Student: The target is a cystatin domain-containing protein from Rhododendron: MQGFDVGDIPGYVFVPVRPFVLYCRESLERIEGYAKFALDDYNKRNNTTYQIVKALKANVDVRTYYITFQVKDMAGSGSGSPTLNFQAKVETFQGQETVLFVAPEP

The starting minibinder is: SLRNQYLFIYSVIMELAKEYIKDVDVEKLSLKEKEKIVDDFYEKNKGYVKKVKKELGYENIKIDKEDFEIVFSYLF

A model of the two together, with the target as the first chain:
């Protein structure tokens, strides 16, 4: 998917979408917050009960994030609930989150 | 456009950041060292960047530490 898989990019090569470096707990929590915002939107639209587990990776183009994250399906409650990956594209301009895309990873 | 205003400010931050780390071997930096570089750079330069943003008439966009982190993603 565009923006979610950028591969290895040498530091001297300019491309619009770059891996976002998760410098610390605060940066990771911020990215997971964007993912949760998108997941909440997906759950409402699809009447599902997915819960975020953790962010796996993120790429960024200015203030547009492409986040791959792990979720678990709370509807299948029981020991060892299965997990799956989701992808979300979230704009964060002006401190306002807009979900441009959110879906299970193909 | 809003994106282009961000890009102009990002180019200002980028030029300052390149100078700031010109003698640093970024491939040898730990995540903690990268975090400290960004933290120190942000504190030293946030005032100047705010001034440049105002002089360009871009007062209605918000530039904070997250934007500096994004710029450093191009350098690290």
């Amino acid at each position: 998917m565009q923006g979610f898989d950028v591969g290895d990019i040498p530091g001297y090569v300019f491309v619009p979408v770059r891996p976002f470096v998760l410098y610390c707990r605060e940066s990771l929590e911020r990215i997971e917050g964007y993912a949760k915002f998108a997941l909440d939107d997906y759950n409402k639209r699809n009447n599902t009960t997915y819960q975020i587990v953790k962010a796996l990776k993120a790429n960024v183009d200015v203030r547009t994030y492409y986040i791959t994250f792990q979720v678990k399906d709370m509807a299948g409650s029981g020991s060892g609930s299965p997990t799956l990956n989701f992808q979300a594209k979230v704009e964060t301009f002006q401190g306002q989150e807009t979900v441009l895309f959110v879906a299970p990873e193909p | 456009s809003l994106r282009n205003q961000y890009l102009f400010i990002y180019s200002v931050i980028m030029e300052l950041a390149k100078e700031y780390i010109k003698d640093v071997d970024v491939e040898k930096l730990s995540l903690k060292e990268k975090e400290k570089i960004v933290d120190d750079f942000y504190e030293k330069n946030k005032g100047y960047v705010k001034k440049v943003k105002k002089e360009l008439g871009y007062e209605n966009i918000k530039i904070d530490k997250e934007d500096f982190e994004i710029v450093f993603s191009y350098l690290f």

Tutor: All the structures and binding effects we discuss are computed predictions, not experimental measurements.

Student: Is the binder mutant with E69V and S73N a gain or a loss for binding?

Tutor: Seemingly neither; the prediction is a wash. In helix 3, E69 lies against target F20 and Y23 and forms a salt bridge with target R30. Valine gives up those contacts, and N73 loses serine's contact with target F20. Binder E66 also loses its bridge to R30. The contacts don't explain why this is tolerated. The starting design remains our template, the best so far.

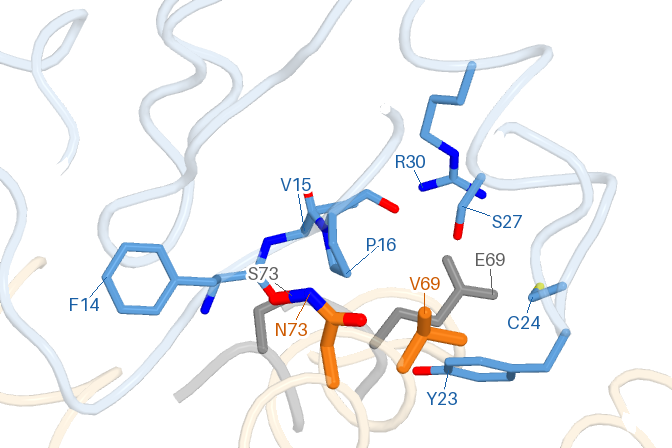
E69V and S73N near target Y23, C24 and R30, with old side chains gray, new ones orange and target residues blue. Only one of the repeated predictions is pictured each time, with dashes for its possible hydrogen bonds; only those that persist from model to model count as bonds in the text.

Student: Are L7Y and I70V likely to harm binding?

Tutor: Yes, they are predicted to be harmful. Binder position 7 touches target V62 either way. I70 rests against target F20, V60, V62 and Y65, and the shorter valine no longer reaches Y65. Poorer filling of this hydrophobic patch may be responsible, though neither replacement is tested alone.

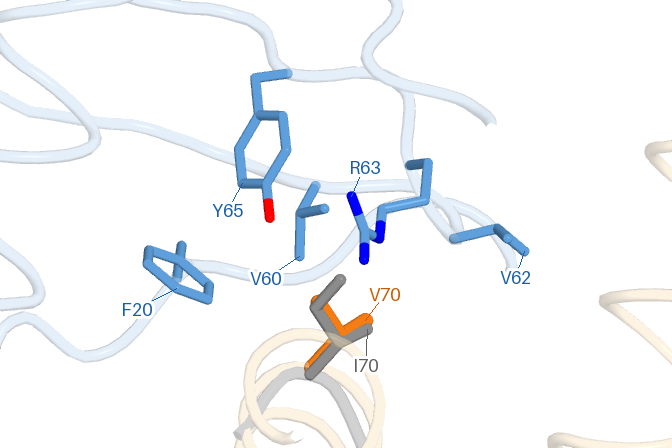
I70V beside target F20, V60, V62 and Y65.

Student: So if I introduce E66R and I70V, does binding go down?

Tutor: Yes, predicted binding drops sharply, and the binder has no reliable placement. Its E66 normally bridges target R30 and R63 and hydrogen-bonds to target Y34 and Y65. An arginine between those positive charges would plausibly be repelled.

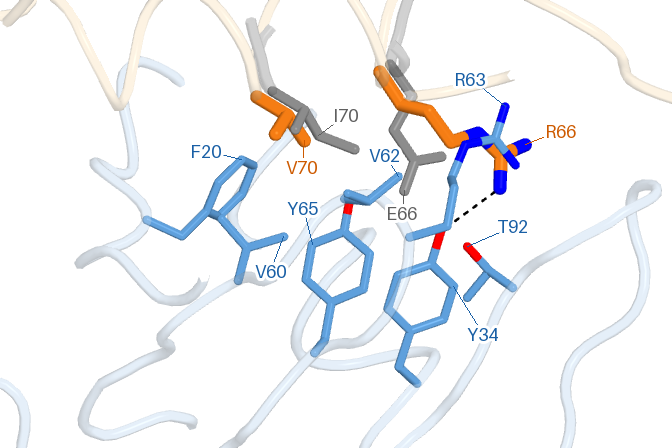
E66R and I70V with target Y34, R63 and Y65.

Student: With S11G, E27D and Y74R, would the binder hold on more firmly?

Tutor: No, about as firmly as before, by prediction, so the template stays. Binder positions 11 and 27 make no lasting target contact. Y74 touches target F14 and R18, whereas arginine keeps only R18, bringing like charges together. A new contact between binder S73 and target V21 may compensate.

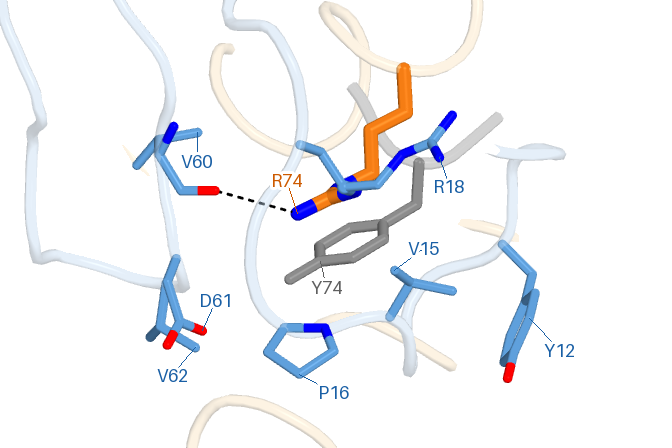
Y74R near target V15, P16 and R18.

Student: Would Y10E with E66R likely compromise the binder's hold?

Tutor: Yes, severely in the prediction, which finds no dependable bound arrangement. Besides reversing the charge at binder position 66 again, this puts an acid where Y10 covers hydrophobic target V62. Both replacements could contribute.

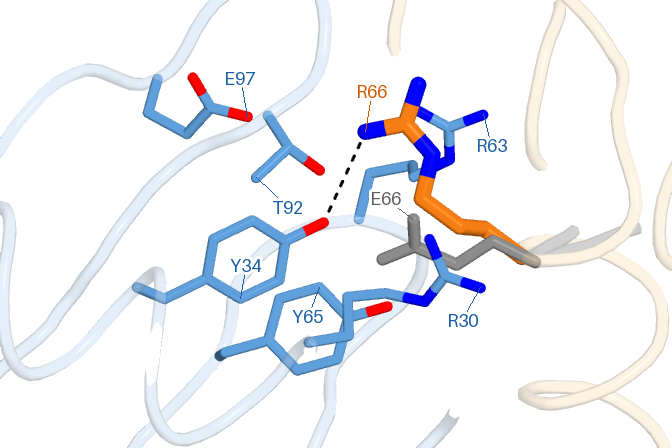
E66R with target R30, Y34, R63 and Y65.

Student: In your view, is E35D with F72V a gain or a loss?

Tutor: Seemingly neither; computed binding is about level, and neither replacement is kept. Binder D35 still touches target C24, although it sits near the like charge of target E26. Binder position 72 has no steady partner before or after, which may explain its tolerance.

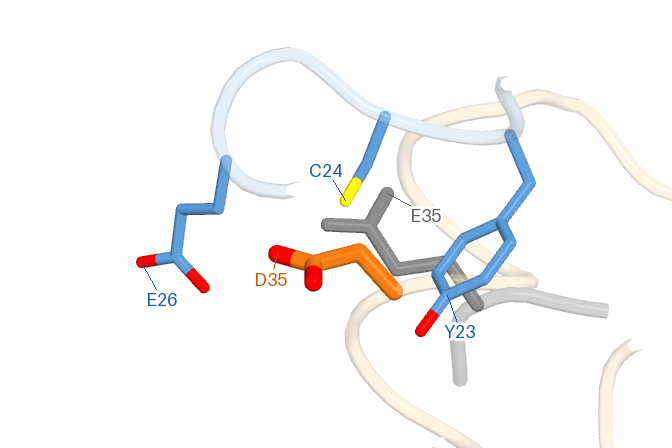
E35D beside target Y23, C24 and E26.

Student: Are E35Q, G47E, L56K and F68Y likely to be harmful?

Tutor: No, they are predicted to be highly beneficial, and this mutant becomes the template. In helix 2, Q35 keeps target C24 and adds target Y23, while binder K62 gains packing against target Q94. A neutral amide may suit the neighborhood of target E26 better than an acid. The other replacements make no steady target contact, but could affect the binder's fold, so Q35 cannot take sole credit.

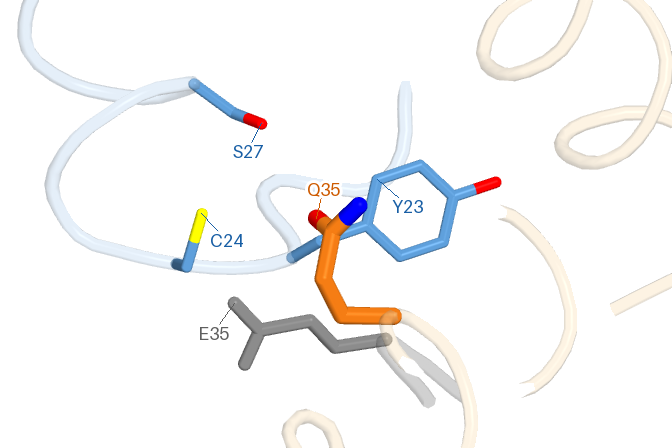
E35Q beside target Y23, C24 and S27.

Student: If I introduce L7M, D64S, E66D and Y74H, does binding go down?

Tutor: Yes, modelled binding drops a long way. M7 keeps target V62, but S64 loses the salt bridge to target R63. D66 retains target R30 while losing Y34, R63 and Y65, suggesting that reach matters as well as charge. H74 gives up target F14 and R18 and only grazes V15 and V60.

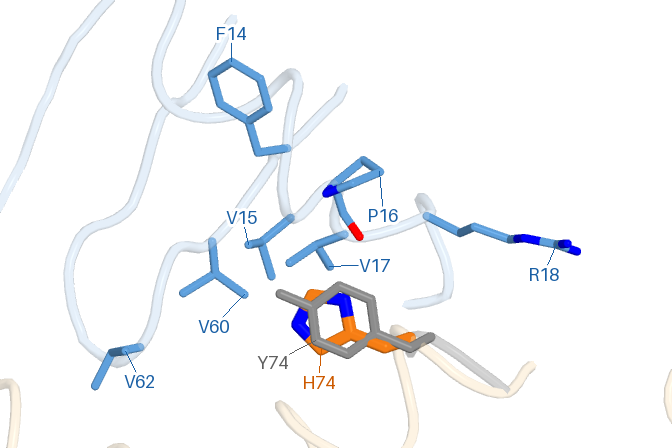
Y74H among target F14, V15, R18 and V60.

Student: Would R3S, Q35I and S73D make the binder hold more firmly?

Tutor: No, much less firmly, the prediction says. In helix 1, R3 pairs with target D61 and touches V62; serine does neither. I35 loses target Y23, and D73 trades a hydrogen bond to the backbone of target V21 for contacts with R18 and F20. Binder I70 also loses target V62, so the damage may be shared.

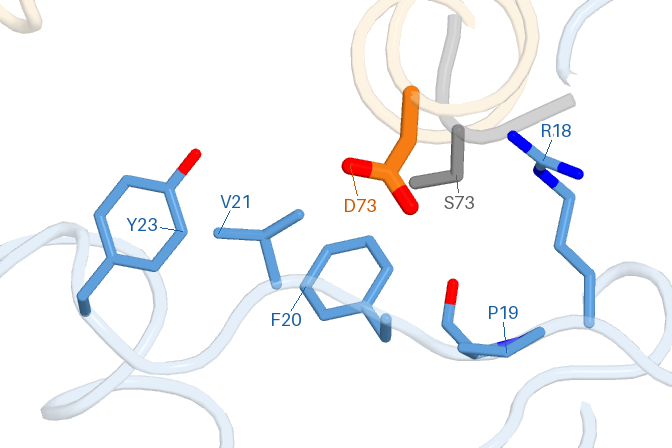
S73D near target R18, F20 and V21.

Student: Would N60Q and Y74L likely compromise the hold?

Tutor: Yes, a weaker hold is expected. Q60 preserves the backbone hydrogen bond to target Q94. L74 keeps target R18 but loses F14, and binder I70 loses target V62. That points tentatively to poorer packing along helix 3.

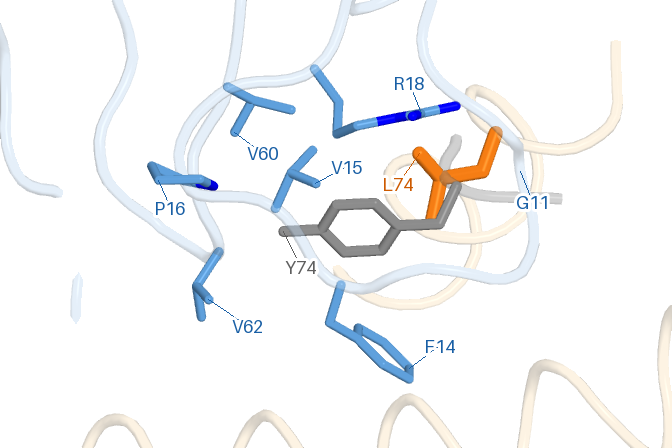
Y74L with target F14, R18 and V62.

Student: Is the mutant with R3M and E15N a gain or a loss?

Tutor: Seemingly a loss, as modelled. M3 lies against target V62 and F93 but cannot form arginine's salt bridge to target D61. Binder position 15 has no stable contact either way, so I infer that hydrophobic packing doesn't make up for the charge pair.

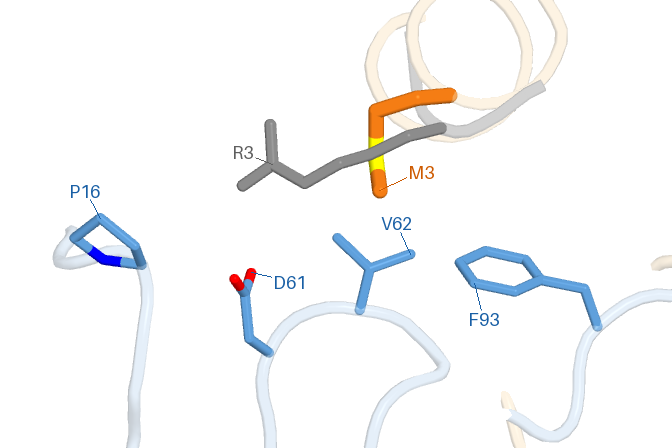
R3M beside target D61, V62 and F93.

Student: Are R3Q, L31V and L75D likely to harm binding?

Tutor: Yes, harm is predicted. Q3 hydrogen-bonds to target D61, perhaps a poor substitute for the salt bridge. V31 settles against target C24 and R25, where leucine only skims V21 to Y23, and D75 merely brushes target R18. Binder E69 and I70 also lose target F20 and V62 respectively, so the cause is uncertain.

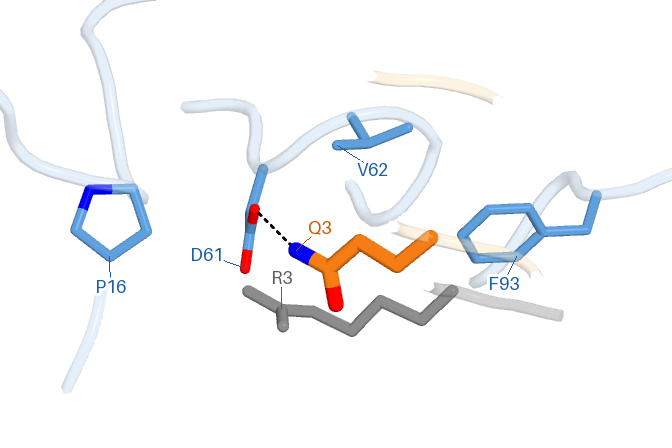
R3Q beside target D61 and V62.

Student: So if I introduce E27D and Y74R, does binding go down?

Tutor: No, predicted binding goes up, and both replacements join the template. D27 has no steady target contact. R74 loses tyrosine's contact with target F14 but hydrogen-bonds to the backbone of target V15 and P16, which may outweigh repulsion from target R18. Binder S73 also gains contacts with target F20, V21 and Y23. The earlier neutral mutant with this pair lacks those R74 bonds; it has S11G and a different template, so context appears to matter.

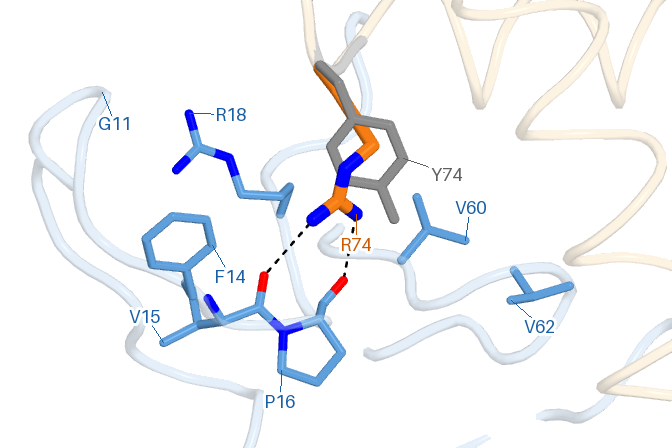
Y74R with target F14, V15, P16 and R18.

Student: With Y10S, E66R and E69D, would the binder hold more firmly?

Tutor: No, far less firmly by prediction, with no convincing docked position. The replacements remove the ring against target V62, reverse the charge between target R30 and R63, and shorten another acid paired with R30. Every mutant containing E66R behaves this way, which implicates it without isolating it.

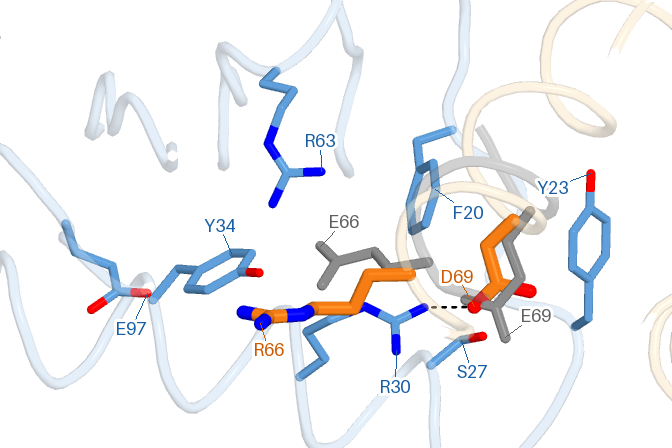
E66R and E69D near target Y23, R30 and R63.

Student: Would E69R, I70L, F72N and R74E likely compromise the hold?

Tutor: Yes, the computed hold weakens greatly. R69 finds a salt bridge with target E26 but now faces the like charge of target R30. L70 exchanges target V62 for R63, N72 loses a faint touch on target Y23, and E74 loses the bonds to target V15 and P16. Binder R3 also leaves target D61, suggesting widespread disturbance.

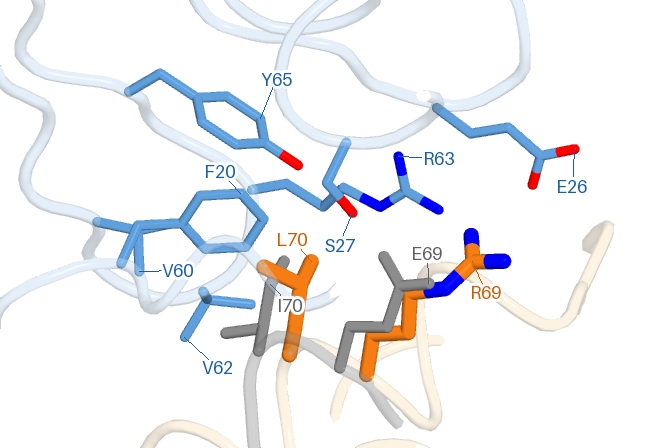
E69R and I70L with target F20, E26, V62 and R63.

Student: Do Q5I, E55K and E59G amount to a gain or a loss?

Tutor: Seemingly a gain in predicted binding, making this the template. These positions, in helix 1, helix 2 and a loop, have no steady target contact before or after, and binder N60 even loses its backbone bond to target Q94. The contacts don't explain the gain; an effect on the binder's own shape is possible.

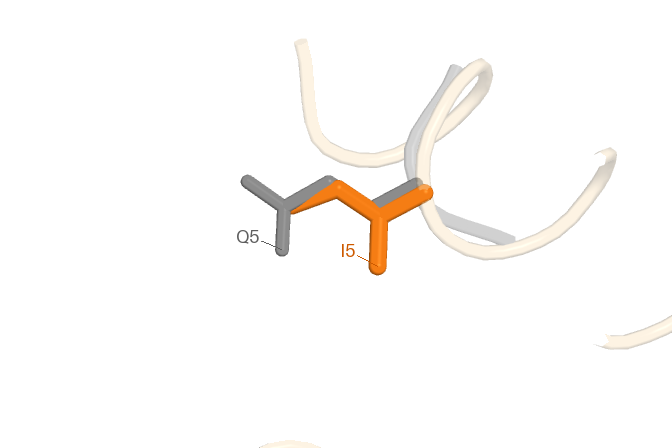
Q5I, with no target residue close enough to draw.

Student: Are E66D, E69A and L75F likely to be harmful?

Tutor: Yes, they are predicted to be very harmful. D66 again keeps only target R30. A69 still touches target F20 and Y23 but loses the bridge to R30 and a hydrogen bond to S27. Binder position 75 has no steady contact either way, so the eroded polar network is the likelier cause.

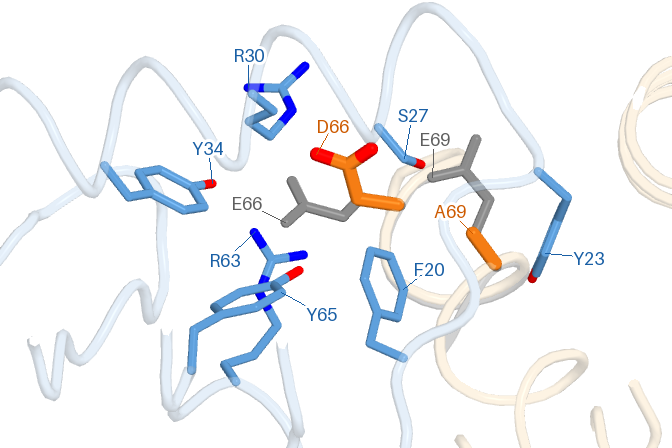
E66D and E69A among target S27, R30, Y34, R63 and Y65.

Student: Which design is best overall?

Tutor: The template carrying Q5I, E27D, E35Q, G47E, E55K, L56K, E59G, F68Y and Y74R, predicted to bind far better than the start: SLRNIYLFIYSVIMELAKEYIKDVDVDKLSLKEKQKIVDDFYEKNKEYVKKVKKKKGYGNIKIDKEDYEIVFSRLF

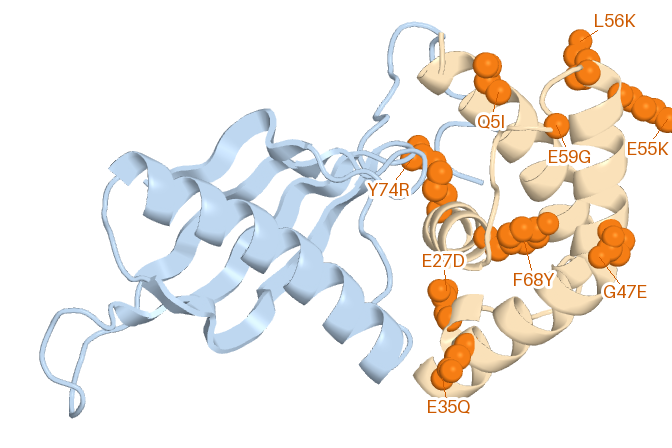
The final complex, with the target pale blue, the binder pale orange and side chains differing from the start as orange spheres.

Student: What does this target want from a binder?

Tutor: The predictions favor acids facing target R30 and R63, above all a glutamate at binder position 66, supported by D64, D67 and E69. They favor hydrophobic cover for target V62 from binder Y6, L7, Y10 and I70, with that isoleucine also reaching target F20, V60 and Y65. Around this core, they prefer R3 paired with target D61, neutral Q35 against target Y23, small polar S73 by target V21 and, depending on context, R74 bonding to the target backbone.

They argue against positive charge at binder positions 66 or 69, shortening E66 or I70, and removing the charge of R3, although each warning comes from replacements made in combination.